# Fitting a helical minibinder to a surface layer protein

The chemical problem at this site was to cover a β-strand surface and its flanking loops, where aromatic and aliphatic side chains lay among charged and polar groups. Burying the greasy parts generally pays, but any polar group buried with them needs a new partner. The target was a surface layer protein A domain-containing protein from Lactobacillaceae, and the binder had 72 residues.

Target sequence: MAKPYFLIGLAALSLGLAATDLTSAQAATWHSGTPKALRHTWFHNGKGDNKAYITYSKTKSTGNLFGLDAASKRYYRLPGYGLKKLRYQALGHGVYRLSGIQYSPKGSRVQFDGQRMTYKIKLQKKKLHFYKGYANYGRKATFPVMKTPANLK

Starting binder: MTKETAFKFLDKTPDDDLLDFFVNLANLYPNPELHSKYLAMLKAAKTPEEKREVIRKHIDEIFKLKEEEENE

In silico complex, binder last:
């Protein structure tokens, strides 16, 4: 029954581990919300059916493809799906890890509610990339847009 | 979400809702080039089971890419 089993060296090692854990936690710190520079509507100016948008707010992402209104030849945003309660890690060089809880549009029959989804982005001034460092989204749509018809989901 | 969980959600999805499931899934990993590839395959599929096979391949690729991102 010796106090040597509880040496100050063990306490210092424990403090060293705690300091290491704190340093690791700070390096991997999650911030509530999203980076301010991300908070825009971003557009993928793809051909035909692969026109897309994603909007980031402080706490949510919302995105989908565009539908085409045949009469006007204008594109409208389809009702958006995305993540809520967003949080992020800053990984350096404009790279962020985003994480949030999936949500679906009101009235949707397809639900992933409660599932956490995590992905990386690279954010540049006018470009938003999903991981692999290529430009996927820009700040402006290069196709004609209209408001989403009120009767769409 | 794990890949197994995504497959369970797909299995619970009625045939009439497979396009909505595809659209919802694509928004969980926002990669329009990947989405466009599988949308083209989905449109070419003729039966509900063919559509399910397309969506399963899409799920597999999403989670493979996510693993590659985490291993970098």
């Amino acid at each position: 029954m010796a106090k040597p089993y509880f040496l100050i060296g063990l306490a210092a090692l424990s403090l060293g581990l705690a300091a290491t854990d704190l340093t690791s936690a700070q390096a991997a710190t999650w911030h509530s919300g999203t980076p301010k520079a991300l908070r825009h509507t971003w557009f993928h100016n793809g051909k035909g059916d692969n026109k897309a948008y994603i909007t980031y707010s402080k706490t949510k992402s919302t995105g989908n493809l565009f539908g085409l209104d045949a009469a006007s030849k204008r594109y409208y945003r389809l009702p958006g799906y995305g993540l809520k309660k967003l949080r992020y890690q800053a990984l350096g060089h404009g790279v962020y890890r985003l994480s949030g809880i999936q949500y679906s549009p009101k009235g949707s029959r397809v639900q992933f509610d409660g599932q956490r989804m995590t992905y990386k982005i690279k954010l540049q001034k006018k470009k938003l990339h999903f991981y692999k460092g290529y430009a996927n989204y820009g700040r402006k749509a290069t196709f004609p847009v209209m408001k989403t018809p009120a009767n769409l989901k | 979400m794990t890949k197994e969980t995504a497959f369970k959600f797909l299995d619970k999805t009625p045939d009439d809702d497979l396009l909505d499931f595809f659209v919802n899934l694509a928004n969980l990993y926002p990669n329009p080039e990947l989405h466009s590839k599988y949308l083209a395959m989905l449109k070419a599929a003729k039966t509900p089971e063919e559509k399910r096979e397309v969506i399963r391949k899409h799920i597999d690729e999403i989670f493979k890419l996510k693993e590659e991102e985490e291993n970098e």

All structures and binding outcomes here were computed, not measured. Each design mutated the running best binder, and only improvements were carried forward.

## Leucine in place of Phe21, arginine in place of Lys66

Binder Phe21 lay against target Val110 and Phe112, while Lys66 touched target Met117 and hydrogen-bonded to the Thr118 backbone. The two mutations likely left complex formation unaffected. Leucine kept only Phe112 and arginine only Met117, suggesting that the lost contacts were dispensable or compensated.

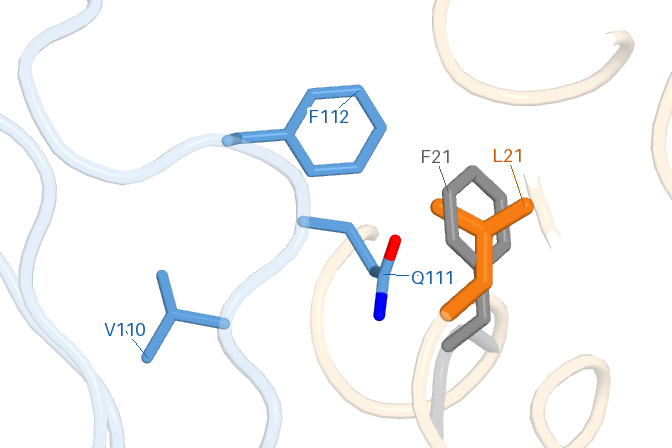
Leucine (orange) in place of Phe21 (gray), beside target Val110 and Phe112 (blue). Only one of the repeated predictions is pictured each time, with dashes for its possible hydrogen bonds; the discussion ignores those that don't recur across predictions.

## Isoleucine in place of Asn24, serine in place of Pro32, tryptophan in place of Lys66

Asn24 touched target Tyr81, Val110 and Phe112 and hydrogen-bonded to Gln102. Pro32 met target His44, Asn136 and Tyr137, and Lys66 met target Met117 and Thr118. The variant was predicted to bind far less strongly than the running best. It could not be placed reliably, and no single mutation could be blamed.

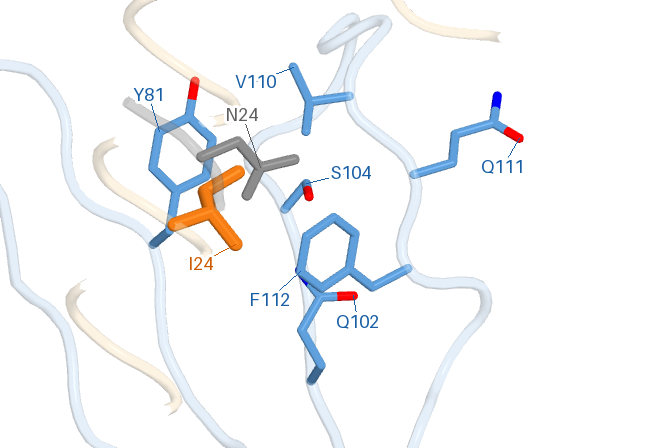
Isoleucine in place of Asn24, near target Tyr81, Gln102 and Phe112.

## Isoleucine in place of Pro30

Pro30, in the loop after helix 2, rested on target Ile54, Tyr119 and Phe130. When isoleucine was introduced, the modelled complex was weaker. The binder shifted and the Ile54 contact disappeared, perhaps because proline's ring had set the loop's shape.

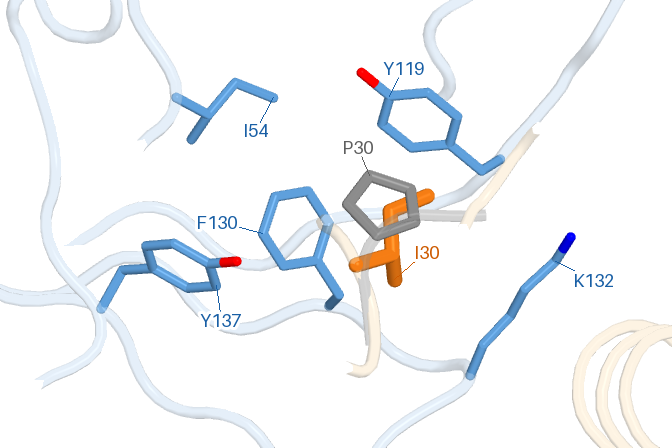
Isoleucine in place of Pro30, near target Ile54, Tyr119 and Phe130.

## Tyrosine in place of Met1, tryptophan in place of Lys66

Met1 touched target Phe112 and Gln115 and paired backbones with Arg116, while Lys66 met target Met117 and Thr118. In this variant, the predicted association was far weaker than in the running best. No dependable arrangement emerged, although either bulky ring might have been hard to accommodate.

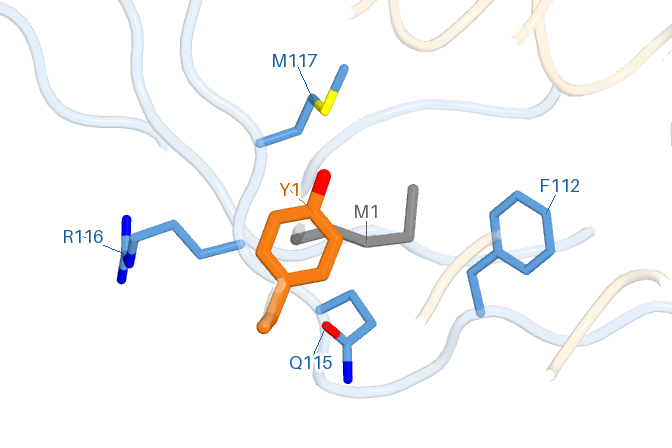
Tyrosine in place of Met1, overlaid on the earlier pose near target Phe112 and Gln115.

## Phenylalanine in place of Tyr29, methionine in place of His35, glycine in place of Ser36

Loop residue Tyr29 touched target Tyr119. In helix 3, His35 touched target Leu65 and Ser36 hydrogen-bonded to target Asn50. After these mutations, the binder was expected to hold on more tightly, and it became the running best. Phenylalanine added target Met117, methionine kept Leu65, and glycine only grazed Asn50. Greasier side chains may have suited these nonpolar partners, but none could be credited alone.

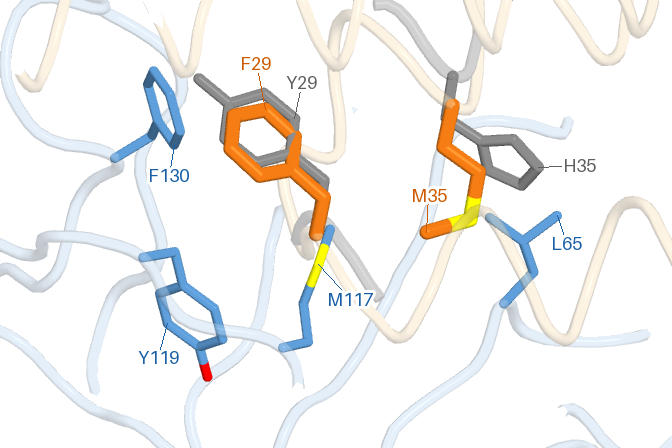
Phenylalanine in place of Tyr29 and methionine in place of His35, near target Leu65, Met117 and Tyr119.

## Glycine in place of Asn24, tyrosine in place of Phe29

Asn24, in helix 2, now hydrogen-bonded to target Ser104 and the Val110 backbone while touching Tyr81 and Phe112. Phe29 met target Met117 and Tyr119. The pair likely favored complex formation and was carried forward. Glycine merely brushed Tyr81 and Phe112, and the restored tyrosine gave up Met117. These losses did not explain the gain, though glycine may have relieved crowding.

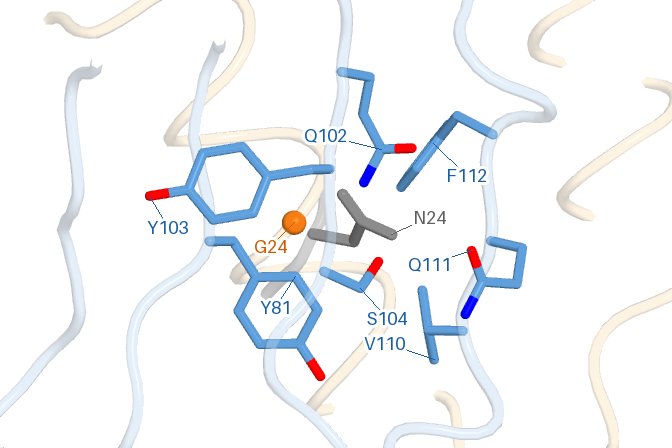
Glycine in place of Asn24, near target Tyr81, Ser104 and Phe112.

## Tyrosine in place of Gly24, phenylalanine in place of Glu69

Gly24 skimmed target Tyr81 and Phe112. Glu69, in helix 4, hydrogen-bonded with target Lys120 and touched Tyr131. The variant's computed binding was much weaker than that of the running best. Tyrosine reached target Gln102 and Phe112, and phenylalanine found target Met117, Tyr119, Phe130 and Tyr134. The binder shifted, possibly to fit the rings, and its Met1 lost the backbone bond to target Arg116.

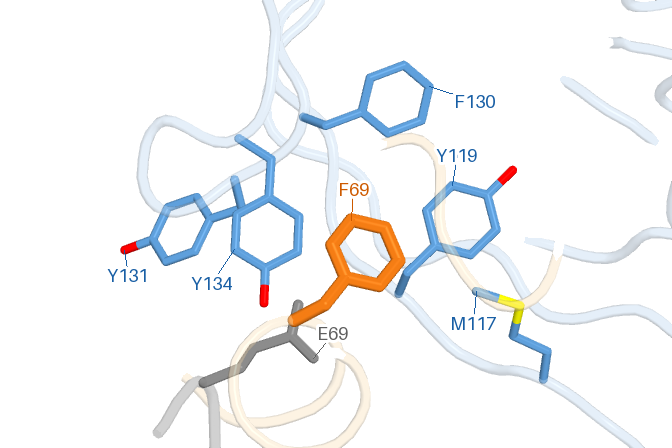
Phenylalanine in place of Glu69, near target Tyr119 and Phe130, with the old binder overlaid on the new pose.

## Tyrosine in place of Pro32

Pro32 began helix 3 against target His44 and Tyr137. With tyrosine introduced, the predicted complex was weaker. The new ring kept His44 but exchanged Tyr137 for target Ala52. Compact, rigid proline probably suited this helix start better.

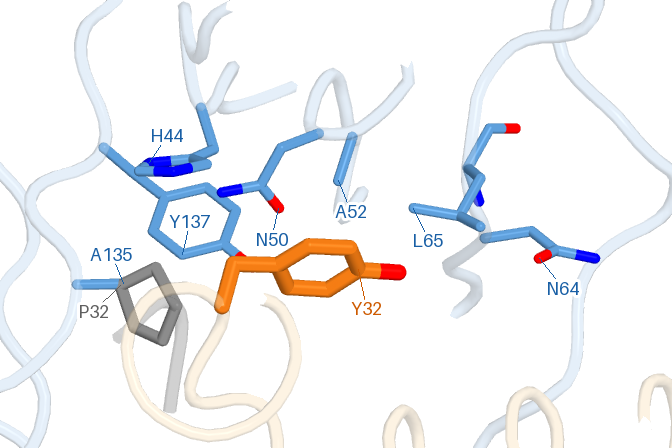
Tyrosine in place of Pro32, near target His44, Ala52 and Tyr137.

## Isoleucine in place of Pro32, tyrosine in place of Lys43

Pro32 touched target His44 and Tyr137, and Lys43, later in helix 3, formed a salt bridge with target Asp49. Here the modelled association was far weaker. No trustworthy placement was found, so losing the proline, the charge or both could have been responsible.

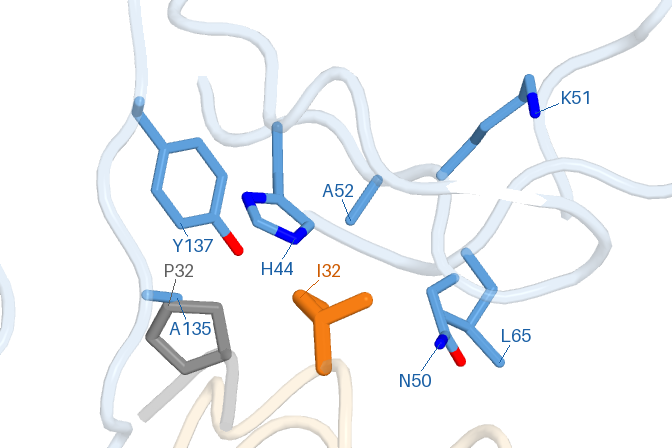
Isoleucine in place of Pro32, near target His44 and Tyr137.

## Arginine in place of Tyr29

Tyr29 leaned on target Tyr119. After the mutation, the binder was predicted to hold on more loosely. Arginine still reached Tyr119, but binder Pro30 lost target Ile54, suggesting that an aromatic ring seated the loop better.

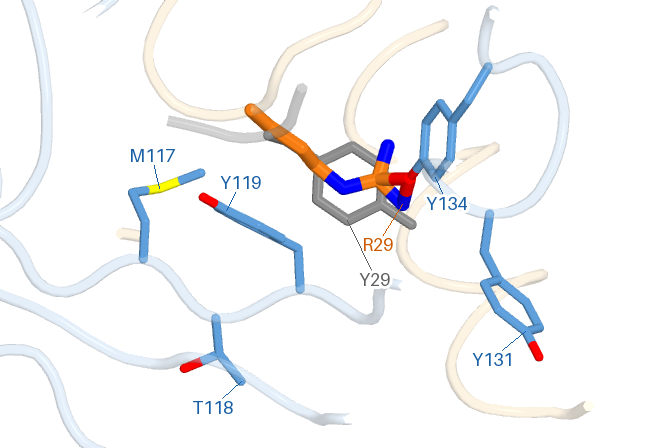
Arginine in place of Tyr29, near target Met117 and Tyr119.

## Leucine in place of Met1, valine in place of Pro30

Met1 touched target Phe112, Gln115 and Met117, and Pro30 covered target Ile54, Tyr119 and Phe130. These mutations likely disfavored complex formation strongly. Leucine lost Phe112, while valine kept only Phe130 and picked up target Tyr137. Poorer packing at either position may have contributed.

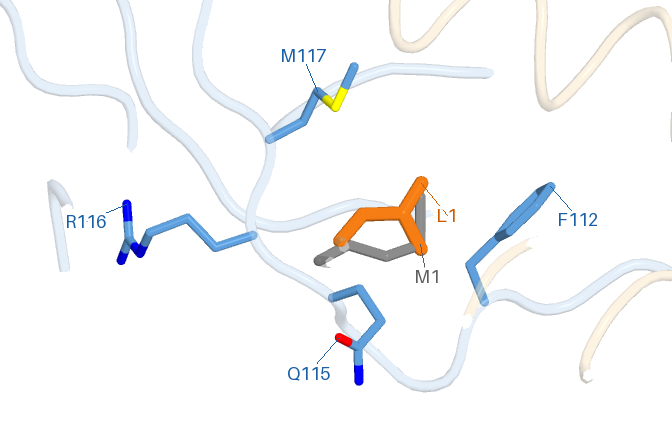
Leucine in place of Met1, near target Phe112, Gln115 and Met117.

## Aspartate in place of Pro32

Pro32 sat against the rings of target His44 and Tyr137. The aspartate variant was expected to bind far less strongly than the running best. Its position was too uncertain to read contacts from, but a charged group plausibly substituted badly for a rigid, nonpolar ring.

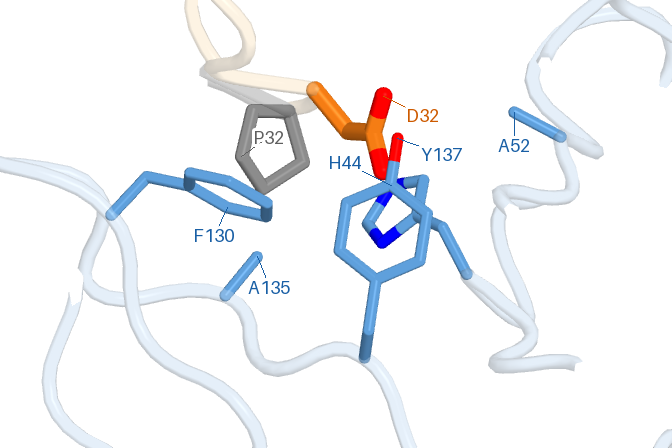
Aspartate in place of Pro32, overlaid on the earlier pose near target His44 and Tyr137.

## Isoleucine in place of Pro30, threonine in place of Asn31

Pro30 contacted target Ile54, Tyr119 and Phe130, while Asn31 grazed target Phe130 and Tyr131. When both mutations were introduced, the computed complex was much weaker. Yet isoleucine kept proline's partners and added target Tyr137, and threonine reached target Tyr134. Binder Val23 and Asn27 lost target Tyr81, hinting that loop geometry mattered more than extra local contact.

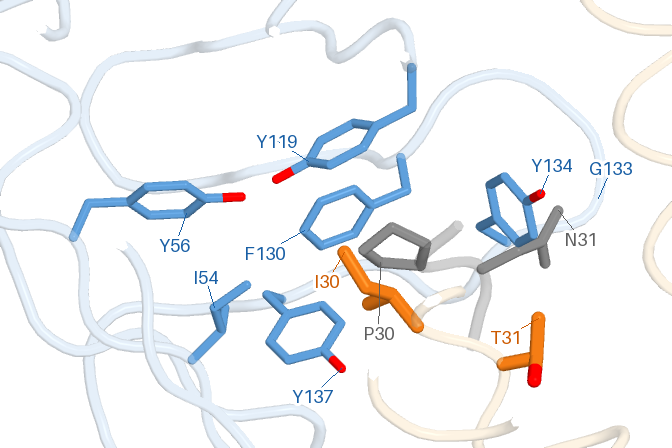
Isoleucine in place of Pro30 and threonine in place of Asn31, near target Ile54, Phe130 and Tyr134.

## Lysine in place of Leu39, glutamine in place of Lys66, methionine in place of Glu69

Leu39, in helix 3, touched target Asp49 and Leu65. Lys66 engaged target Met117 and Thr118, and Glu69 engaged target Lys120 and Tyr131. In this variant, the predicted attachment was far weaker. Lysine lost Leu65, glutamine scarcely reached Thr118, and methionine lay against target Tyr119 and Lys120 without hydrogen bonds. Any of these losses could have mattered.

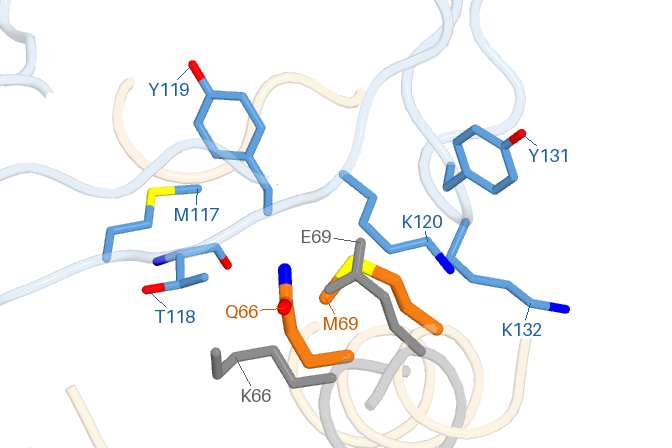
Methionine in place of Glu69 and glutamine in place of Lys66, near target Thr118, Tyr119 and Lys120.

## Glutamine in place of Gly24, histidine in place of Asn27, isoleucine in place of Glu61

Gly24 brushed target Tyr81 and Phe112, Asn27 met target Gly63 and Tyr81, and Glu61, in helix 4, had no consistent target partner. After these mutations, the modelled binder held on more loosely. Glutamine hydrogen-bonded to target Ser104 and Ser108, histidine to Tyr81, and isoleucine stayed unengaged. Packing lost elsewhere, including binder Lys66 against target Met117, may have outweighed the new bonds.

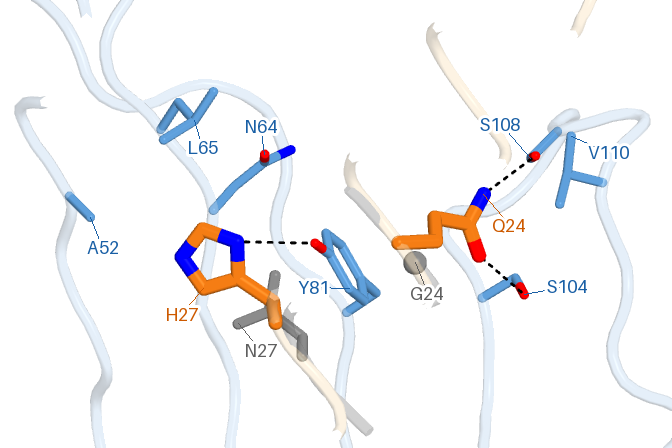
Histidine in place of Asn27 and glutamine in place of Gly24, near target Tyr81, Ser104 and Ser108.

## Serine in place of Asn27

Asn27, in helix 2, hydrogen-bonded to the target's Gly63 backbone and touched its Tyr81. Serine likely favored complex formation, giving a new running best. It bonded instead to the target's Gly82 backbone and touched its Leu83. The shorter side chain may have let the helix settle, since binder Phe22 gained target Leu65, binder Val23 gained target Leu78, and binder Asp20 formed a salt bridge with target Arg109.

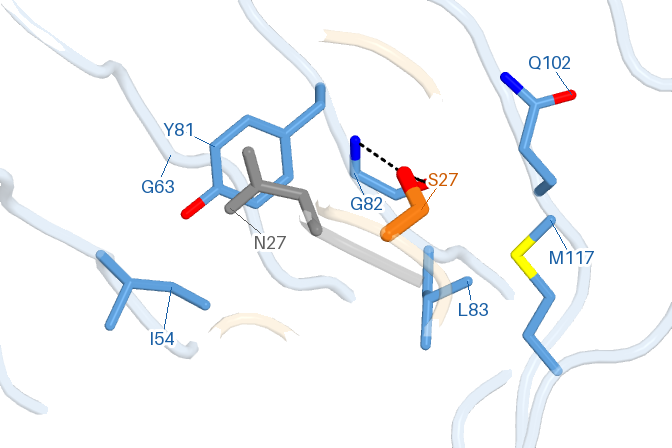
Serine in place of Asn27, near target Gly63, Gly82 and Leu83.

## Asparagine in place of Asp17

Loop residue Asp17 formed a salt bridge with target Arg109. The variant was predicted to bind about as strongly as the running best and was not kept. Asparagine hydrogen-bonded to Arg109, so the charge seemed dispensable.

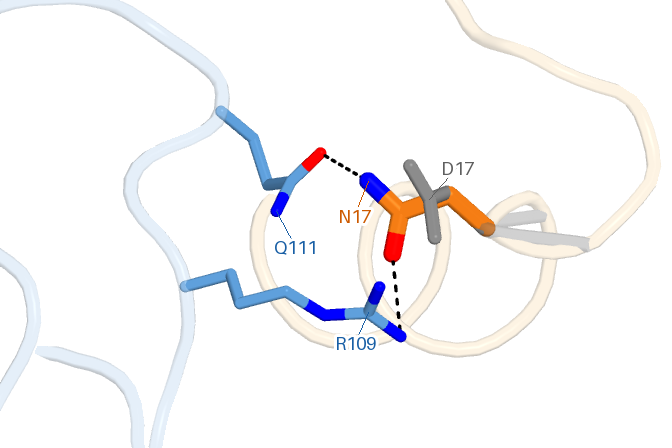
Asparagine in place of Asp17, near target Arg109 and Gln111.

## What this target wanted from a binder

The overall best design carried Gly24, Ser27, Met35 and Gly36. Its predicted binding was far better than the starting binder's, and its interface was modelled with confidence.

Final binder: MTKETAFKFLDKTPDDDLLDFFVGLASLYPNPELMGKYLAMLKAAKTPEEKREVIRKHIDEIFKLKEEEENE

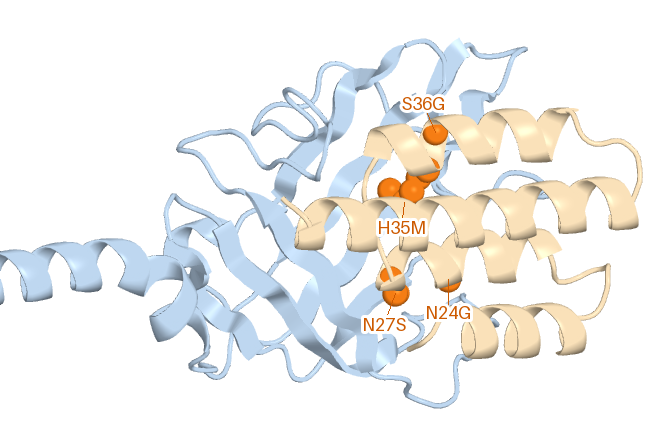
The final complex, with the target pale blue, the binder pale orange and the changed side chains as orange spheres.

The predictions favored prolines at binder positions 30 and 32, the first against target Ile54, Tyr81, Tyr119 and Phe130, the second against target His44 and Tyr137. They also favored an aromatic residue at 29 beside target Tyr119 and a small hydrogen-bonding one at 27. Glycine at 24 and 36 and methionine at 35 won only as parts of combinations.

Around that center, the favored design covered target Phe112 with nonpolar residues at binder positions 1, 9, 21 and 25. It also paired binder Asp20, Lys43 and Glu70 with target Arg109, Asp49 and Arg97, respectively, though these bridges were never tested alone. The predictions argued against replacing either proline or putting arginine at 29 and, less certainly, against large side chains at 24 or bulky nonpolar ones at 66 and 69.